The target was nicotinamide-nucleotide amidohydrolase PncC from Pseudomonadota.

Target sequence: MTETSPNNLEELAPLSIAVLDGLIAAKKMVATAESCTGGLICGALTEIAGSSAAVDRGFVTYSNEAKNEMLGVPKDLIEKHGAVSKEVAIAMAEGALARSNADVAVSVTGIAGPGGGSPQKPVGTVYIAVAAKDRPTDHLHCWFADNGRQSIRLATVRTALTSILNAIS

Starting minibinder sequence: QVSSSPPYYYFFFESIEELEDEDGEEYYEFTLEVYTFENGELVLVMVFSLSGPASQAKYFSSYRSLAREVREIVRLLQ

In silico complex, binder last:
Amino acid sequence: MTETSPNNLEELAPLSIAVLDGLIAAKKMVATAESCTGGLICGALTEIAGSSAAVDRGFVTYSNEAKNEMLGVPKDLIEKHGAVSKEVAIAMAEGALARSNADVAVSVTGIAGPGGGSPQKPVGTVYIAVAAKDRPTDHLHCWFADNGRQSIRLATVRTALTSILNAIS
Amino acid sequence: QVSSSPPYYYFFFESIEELEDEDGEEYYEFTLEVYTFENGELVLVMVFSLSGPASQAKYFSSYRSLAREVREIVRLLQ
């Protein structure tokens, strides 16, 4: 039995396997667009042997400039809504889809802490989006209890993996 | 005291609110709060939310499907 948040990427291996198996069965490739997770979603997937059959690439857009340059997120969108927002998460996922060979793209942007929070967007605030060809981009607004930076990042990875799985099911 | 490990159950509280933005446009917000039971108390551990224009009935149906999917995300924690 696991705790409320995973303690490490190894705890996510069954979920990563389920995502990869689903992608392979659907003959689909995935791309990731990661801010607050720093590459951990792609890492969780690529930890599984044979993942190259389903993982196209990961974009790690830790800065706002990288979101614009790598994914085409409009600068004025970031200025208007902030990097941690539904609008930026959607633009990141759609940018990753458009700029890759993937059939589905997941994005995450959020506040892993310990700093960076506000009353409106406290530490633990995360937005996740899933873009796919031939369907509208899904989005999810999350808050995870502040049990530390690693806990928030790993909870984000788990939620993103589950969102991919739900999108290809 | 009640141990939260292993987590035996998550408690889910869902709500739908009809709200108004600064321009007077109506929207709704679906919220799912996830609690654990620790030391005799409910402890909030996650919140998920989704919003959309109140004028579209399909958003209401879609949010109920999303609530089920969010619950499955949490079930995968167990």

Every structure and every change in binding described here was predicted by computation, and none was measured.

Our first candidate was L44Y, and there was reason to expect that it made binding weaker than in the starting design. L44, on the binder's fourth strand, had rested against the target's W143. With tyrosine there, the binder could not be placed reliably, perhaps because the larger, more polar ring fitted poorly beside the tryptophan.

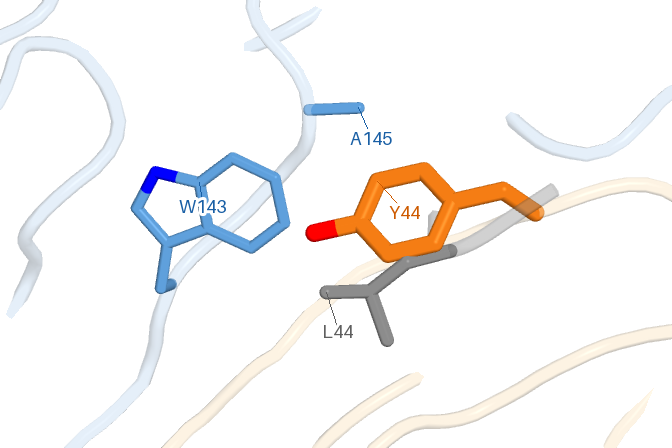
L44Y laid onto the earlier pose, with the old side chain in gray, the new one in orange, and target residues W143 and A145 in blue. Only one of the repeated predictions is pictured each time, with dashes for its possible hydrogen bonds; a bond that most other predictions lack is treated as absent in the text.

Introduced into the running best, still the starting design, M46T produced a predicted loss in binding. This methionine, on the same strand, had lain against the target's F144. The variant's pose was uncertain, but threonine was plausibly too short to cover that ring.

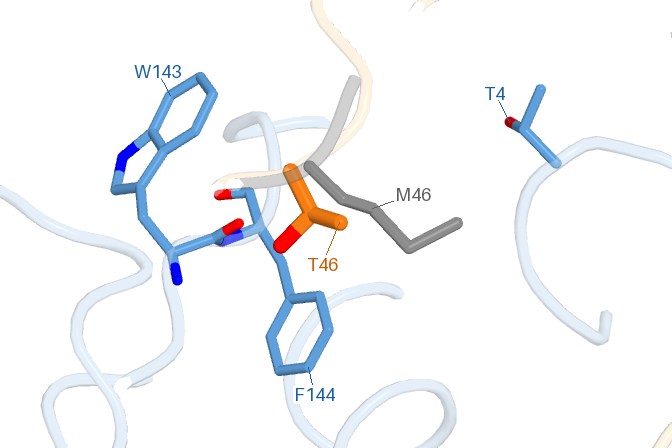
M46T laid onto the earlier pose, with target residues T4, W143 and F144.

Our model estimated that F48D diminished binding. Further along the strand, F48 had touched the target's L140, C142 and F144. Aspartate gave no dependable complex, probably because burying a charge against such a nonpolar patch is costly.

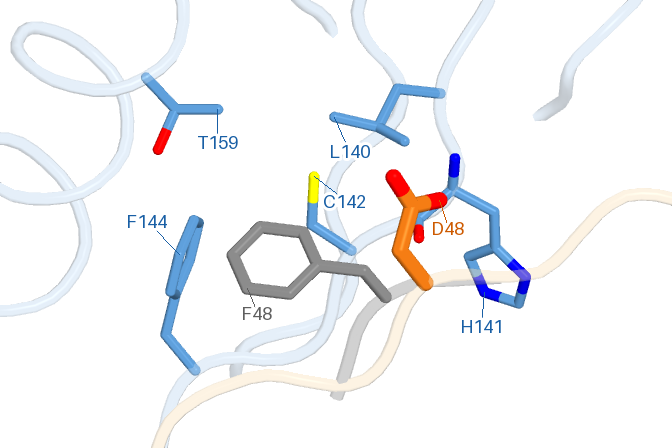
F48D laid onto the earlier pose, with target residues including L140, C142 and F144.

In the Q78L variant, the predicted bond with the target was stronger than in the running best, so this candidate took over. The binder's last residue had only grazed the target's T2, and leucine made no lasting contact at all. The contacts did not explain the gain.

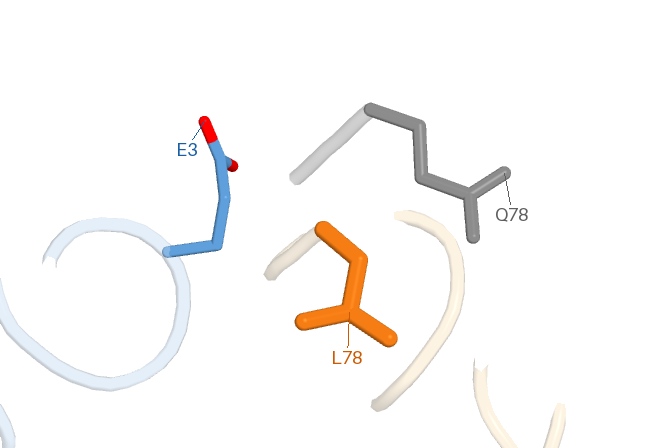
Q78L with target residue E3, the old binder laid onto the new pose.

There was reason to expect that E72R made binding much weaker. E72, on the binder's helix, had just brushed the target's N166. The mutation reversed its charge and left the pose unresolved, so there were no new contacts to account for the loss.

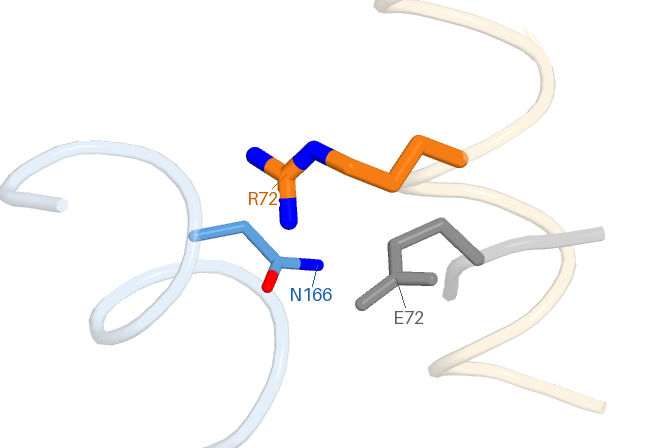
E72R with target residue N166.

Introduced into the running best, L76N produced a computed loss in binding. One helical turn further on, L76 had leaned on the target's T162. The variant could not be positioned with confidence, but polar asparagine was presumably a poor substitute for that nonpolar contact.

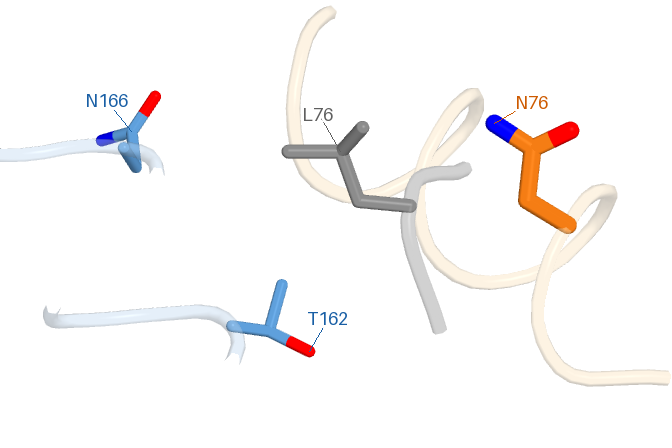
L76N laid onto the earlier pose, with target residues T162 and N166.

Our model estimated that I73Q greatly diminished binding. In the running best, this helix residue met the target's L140. Glutamine yielded no trustworthy arrangement, which suggested that the position needed a hydrophobic side chain, either for the target or to seat the helix.

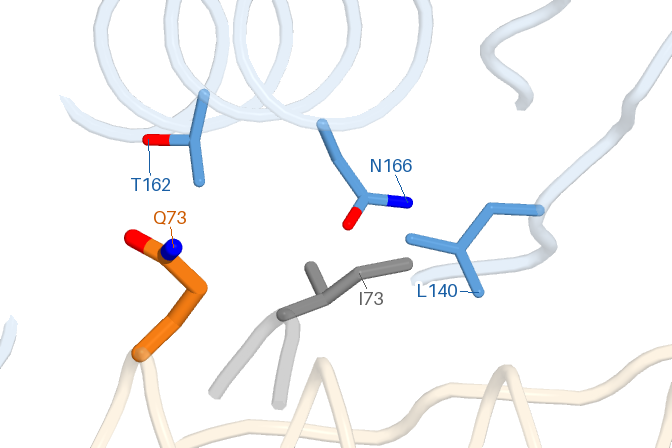
I73Q laid onto the earlier pose, with target residues L140, T162 and N166.

In the E69R variant, the modelled bond with the target was far stronger, and this candidate became the running best. The helix residue E69 had no stable partner in the previous best, whereas arginine formed a salt bridge with the target's D138. Putting a positive charge in place of a negative one near that aspartate was the likely benefit. The binder's Y10 also gained a hydrogen bond to the backbone of the target's E3.

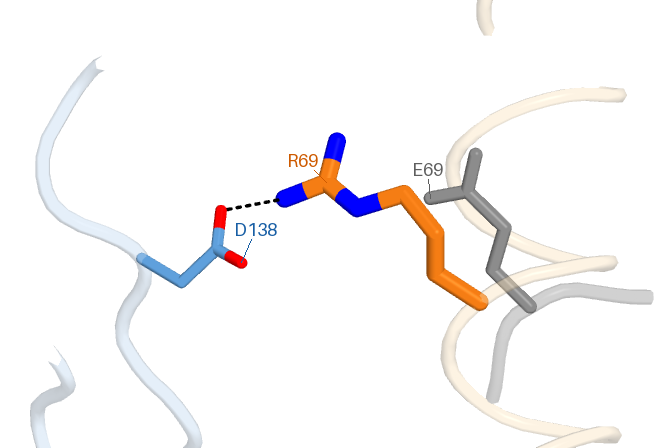
E69R with target residue D138.

There was reason to expect that V47R made binding weaker. On the fourth strand, both valine and arginine made a backbone hydrogen bond with the target's W143 and lay against it. But the binder shifted: its L66 gained contact with the target's L140, while its S49, I73 and L76 lost their packing against the target's H141, N166 and T162, respectively. The compact valine, well suited to a strand, may have kept the interface aligned.

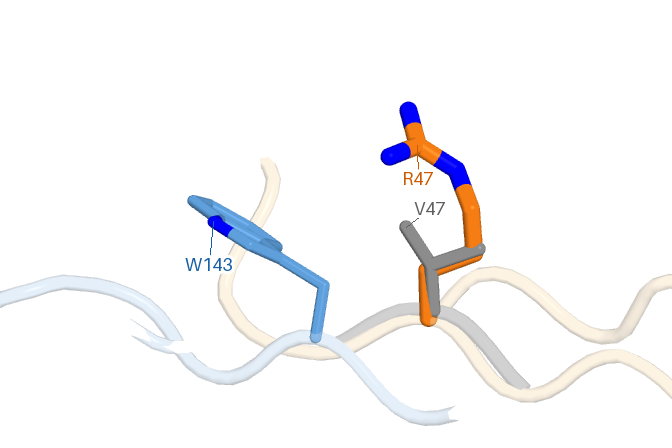
V47R with target residue W143.

Introduced into the running best, which now carried R69, E72R produced a predicted gain in binding and was kept. Where glutamate had only skimmed the target's N166, arginine lay against it and formed a hydrogen bond. This same mutation had fared very badly before, and the two backgrounds differed only by E69R. Perhaps the salt bridge held the helix where a second arginine could be useful.

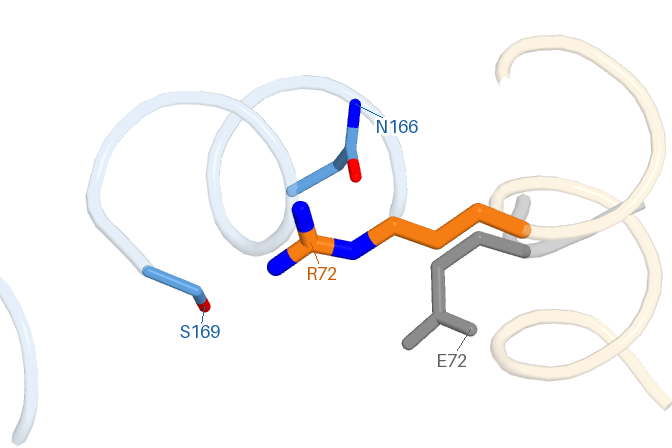
E72R with target residues N166 and S169.

Our model estimated that L76N, tried again on this new running best, sharply diminished binding. Leucine now touched both T162 and N166 on the target, while asparagine scarcely reached T162. The binder's R72 also lost its packing against N166, so the leucine may have supported its neighbor as well.

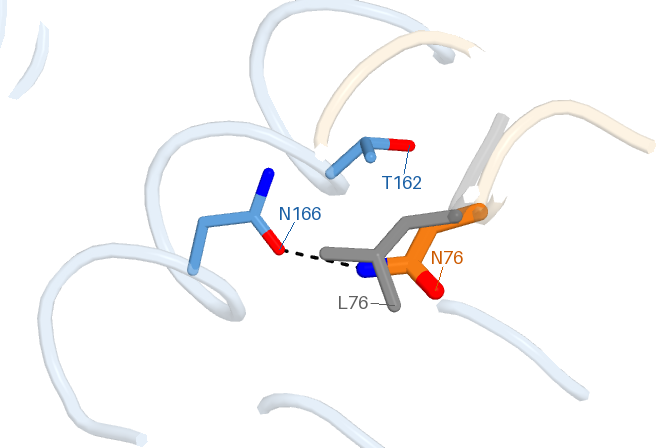
L76N with target residues T162 and N166.

In the M46A variant, the predicted bond was far weaker than in the running best. Methionine had spanned the target's T4 and F144, but alanine made only glancing contact with the target's W143 and F144. Together with the earlier threonine, this pointed to a need for a long nonpolar side chain.

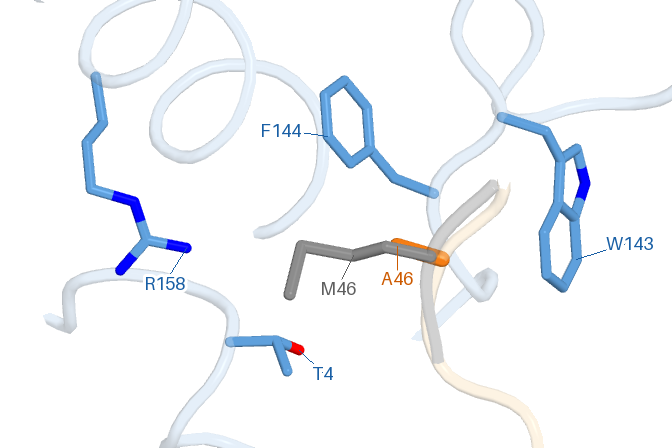
M46A with target residues T4, W143, F144 and R158.

There was reason to expect that L77E made binding much weaker. Near the end of the binder's helix, L77 had nestled against the target's R158, T159 and T162. Glutamate held none of them, and the pose moved. Although R158 offered an opposite charge, no salt bridge formed, so this spot apparently depended on nonpolar packing.

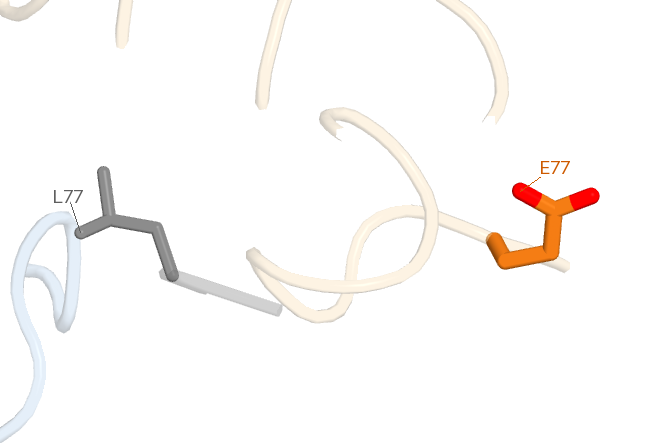
L77E, with the old binder laid onto the new pose.

Introduced into the running best, F48L produced a large computed loss in binding. Leucine kept the target's L140 and C142 but lost F144, and the binder shifted. Being hydrophobic seemed insufficient here, as it probably took the broad aromatic ring to cover the whole patch.

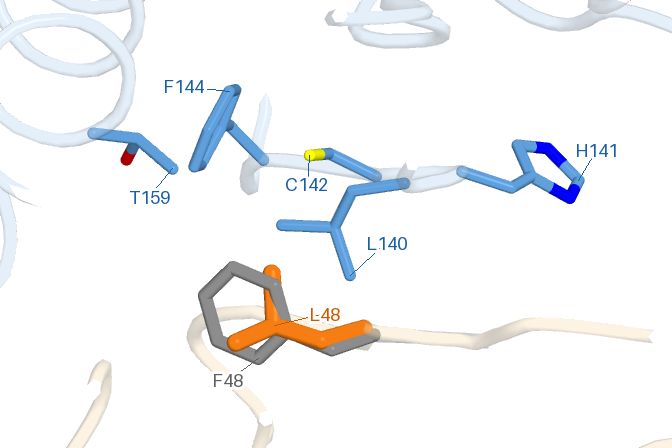
F48L with target residues including L140, C142 and F144.

Our model estimated that L44Q severely diminished binding. Leucine had still been resting on the target's W143, and glutamine left the complex poorly defined. Like tyrosine before it, glutamine brought a polar group to a position that seemed to prefer plain hydrocarbon.

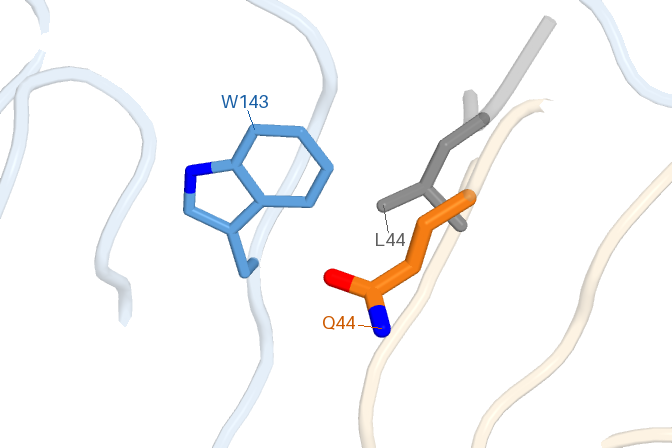
L44Q with target residue W143.

In the L78Q variant, which restored the original last residue, the modelled bond was far weaker than in the running best. Neither side chain held on to the target. Contacts changed elsewhere, including the loss of a salt bridge from the binder's loop residue E22 to the target's K80, but several unrelated mutations had lost that bridge too. The preference for leucine remained unexplained.

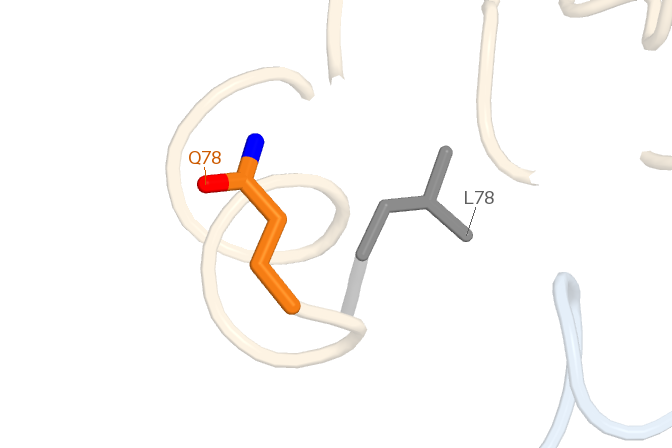
L78Q, with the old binder laid onto the new pose.

There was reason to expect that V74A made binding much weaker. Neither valine nor alanine at this helix position had a persistent target contact, yet the binder's I73 and L76 both lost their packing against the target's N166, while its R69 gained a hydrogen bond to the backbone of the target's H139. The effect was presumably indirect, with valine perhaps bracing the helix within the binder.

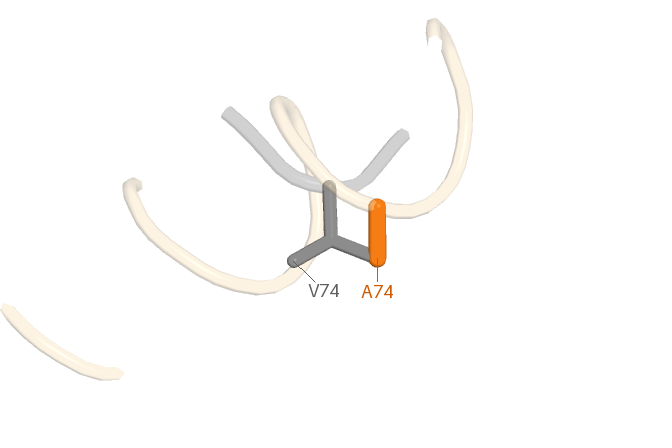
A close-up of V74A.

Introduced into the running best, R69Y produced a large predicted loss in binding. Arginine had paired with the target's D138, and with tyrosine no reliable pose emerged. Since neither acidic glutamate nor bulky, neutral tyrosine matched arginine, positive charge was probably what counted.

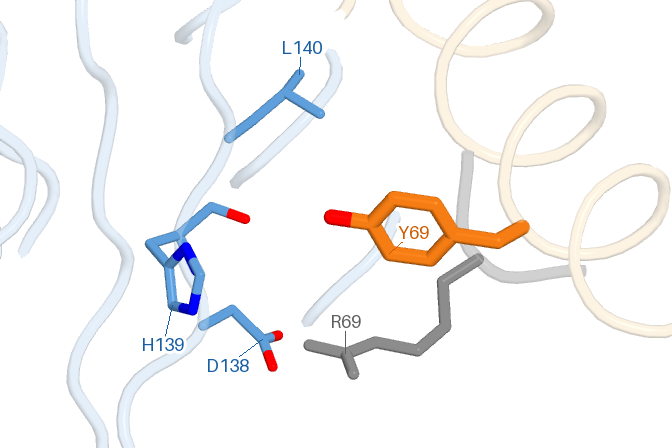
R69Y laid onto the earlier pose, with target residues D138, H139 and L140.

The best design overall was therefore E69R/E72R/Q78L. It was predicted to bind far better than the starting design, and its interface was modelled with confidence.

Final sequence: QVSSSPPYYYFFFESIEELEDEDGEEYYEFTLEVYTFENGELVLVMVFSLSGPASQAKYFSSYRSLARRVRRIVRLLL

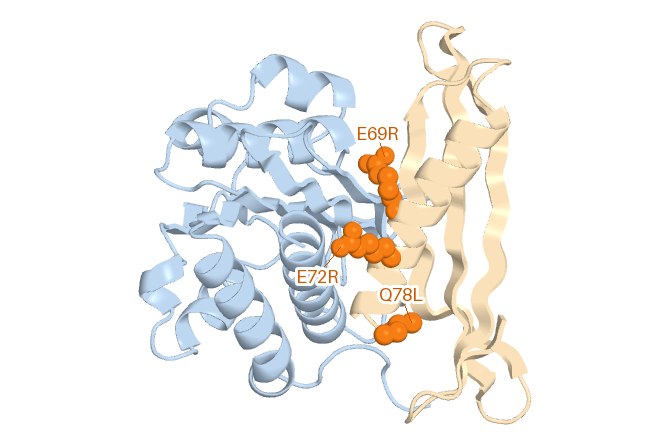
The whole final complex, with the target in pale blue, the binder in pale orange, and the side chains that differ from the start as orange spheres.

So what did this target want from a binder? The predictions favored a strand paired with the target's own, with binder residues V45, V47 and S49 making backbone hydrogen bonds to the target's A145, W143 and H141. Along that strand they favored leucine at 44 and valine at 47 against the target's W143, a long methionine at 46 reaching its F144, and phenylalanine at 48 across its L140, C142 and F144.

On the binder's helix, they favored arginine at 69 for the target's D138 and, once that was present, arginine at 72 for the target's N166. The binder's hydrophobic I73, L76 and L77 covered the target's helix from R158 to N166. Its V74 and L78 were also worth keeping, despite having no steady hold on the target.

What the predictions disfavored was putting polar or charged side chains at the hydrophobic positions, shrinking the binder's residues 46, 48 or 74, and giving up the positive charge at 69.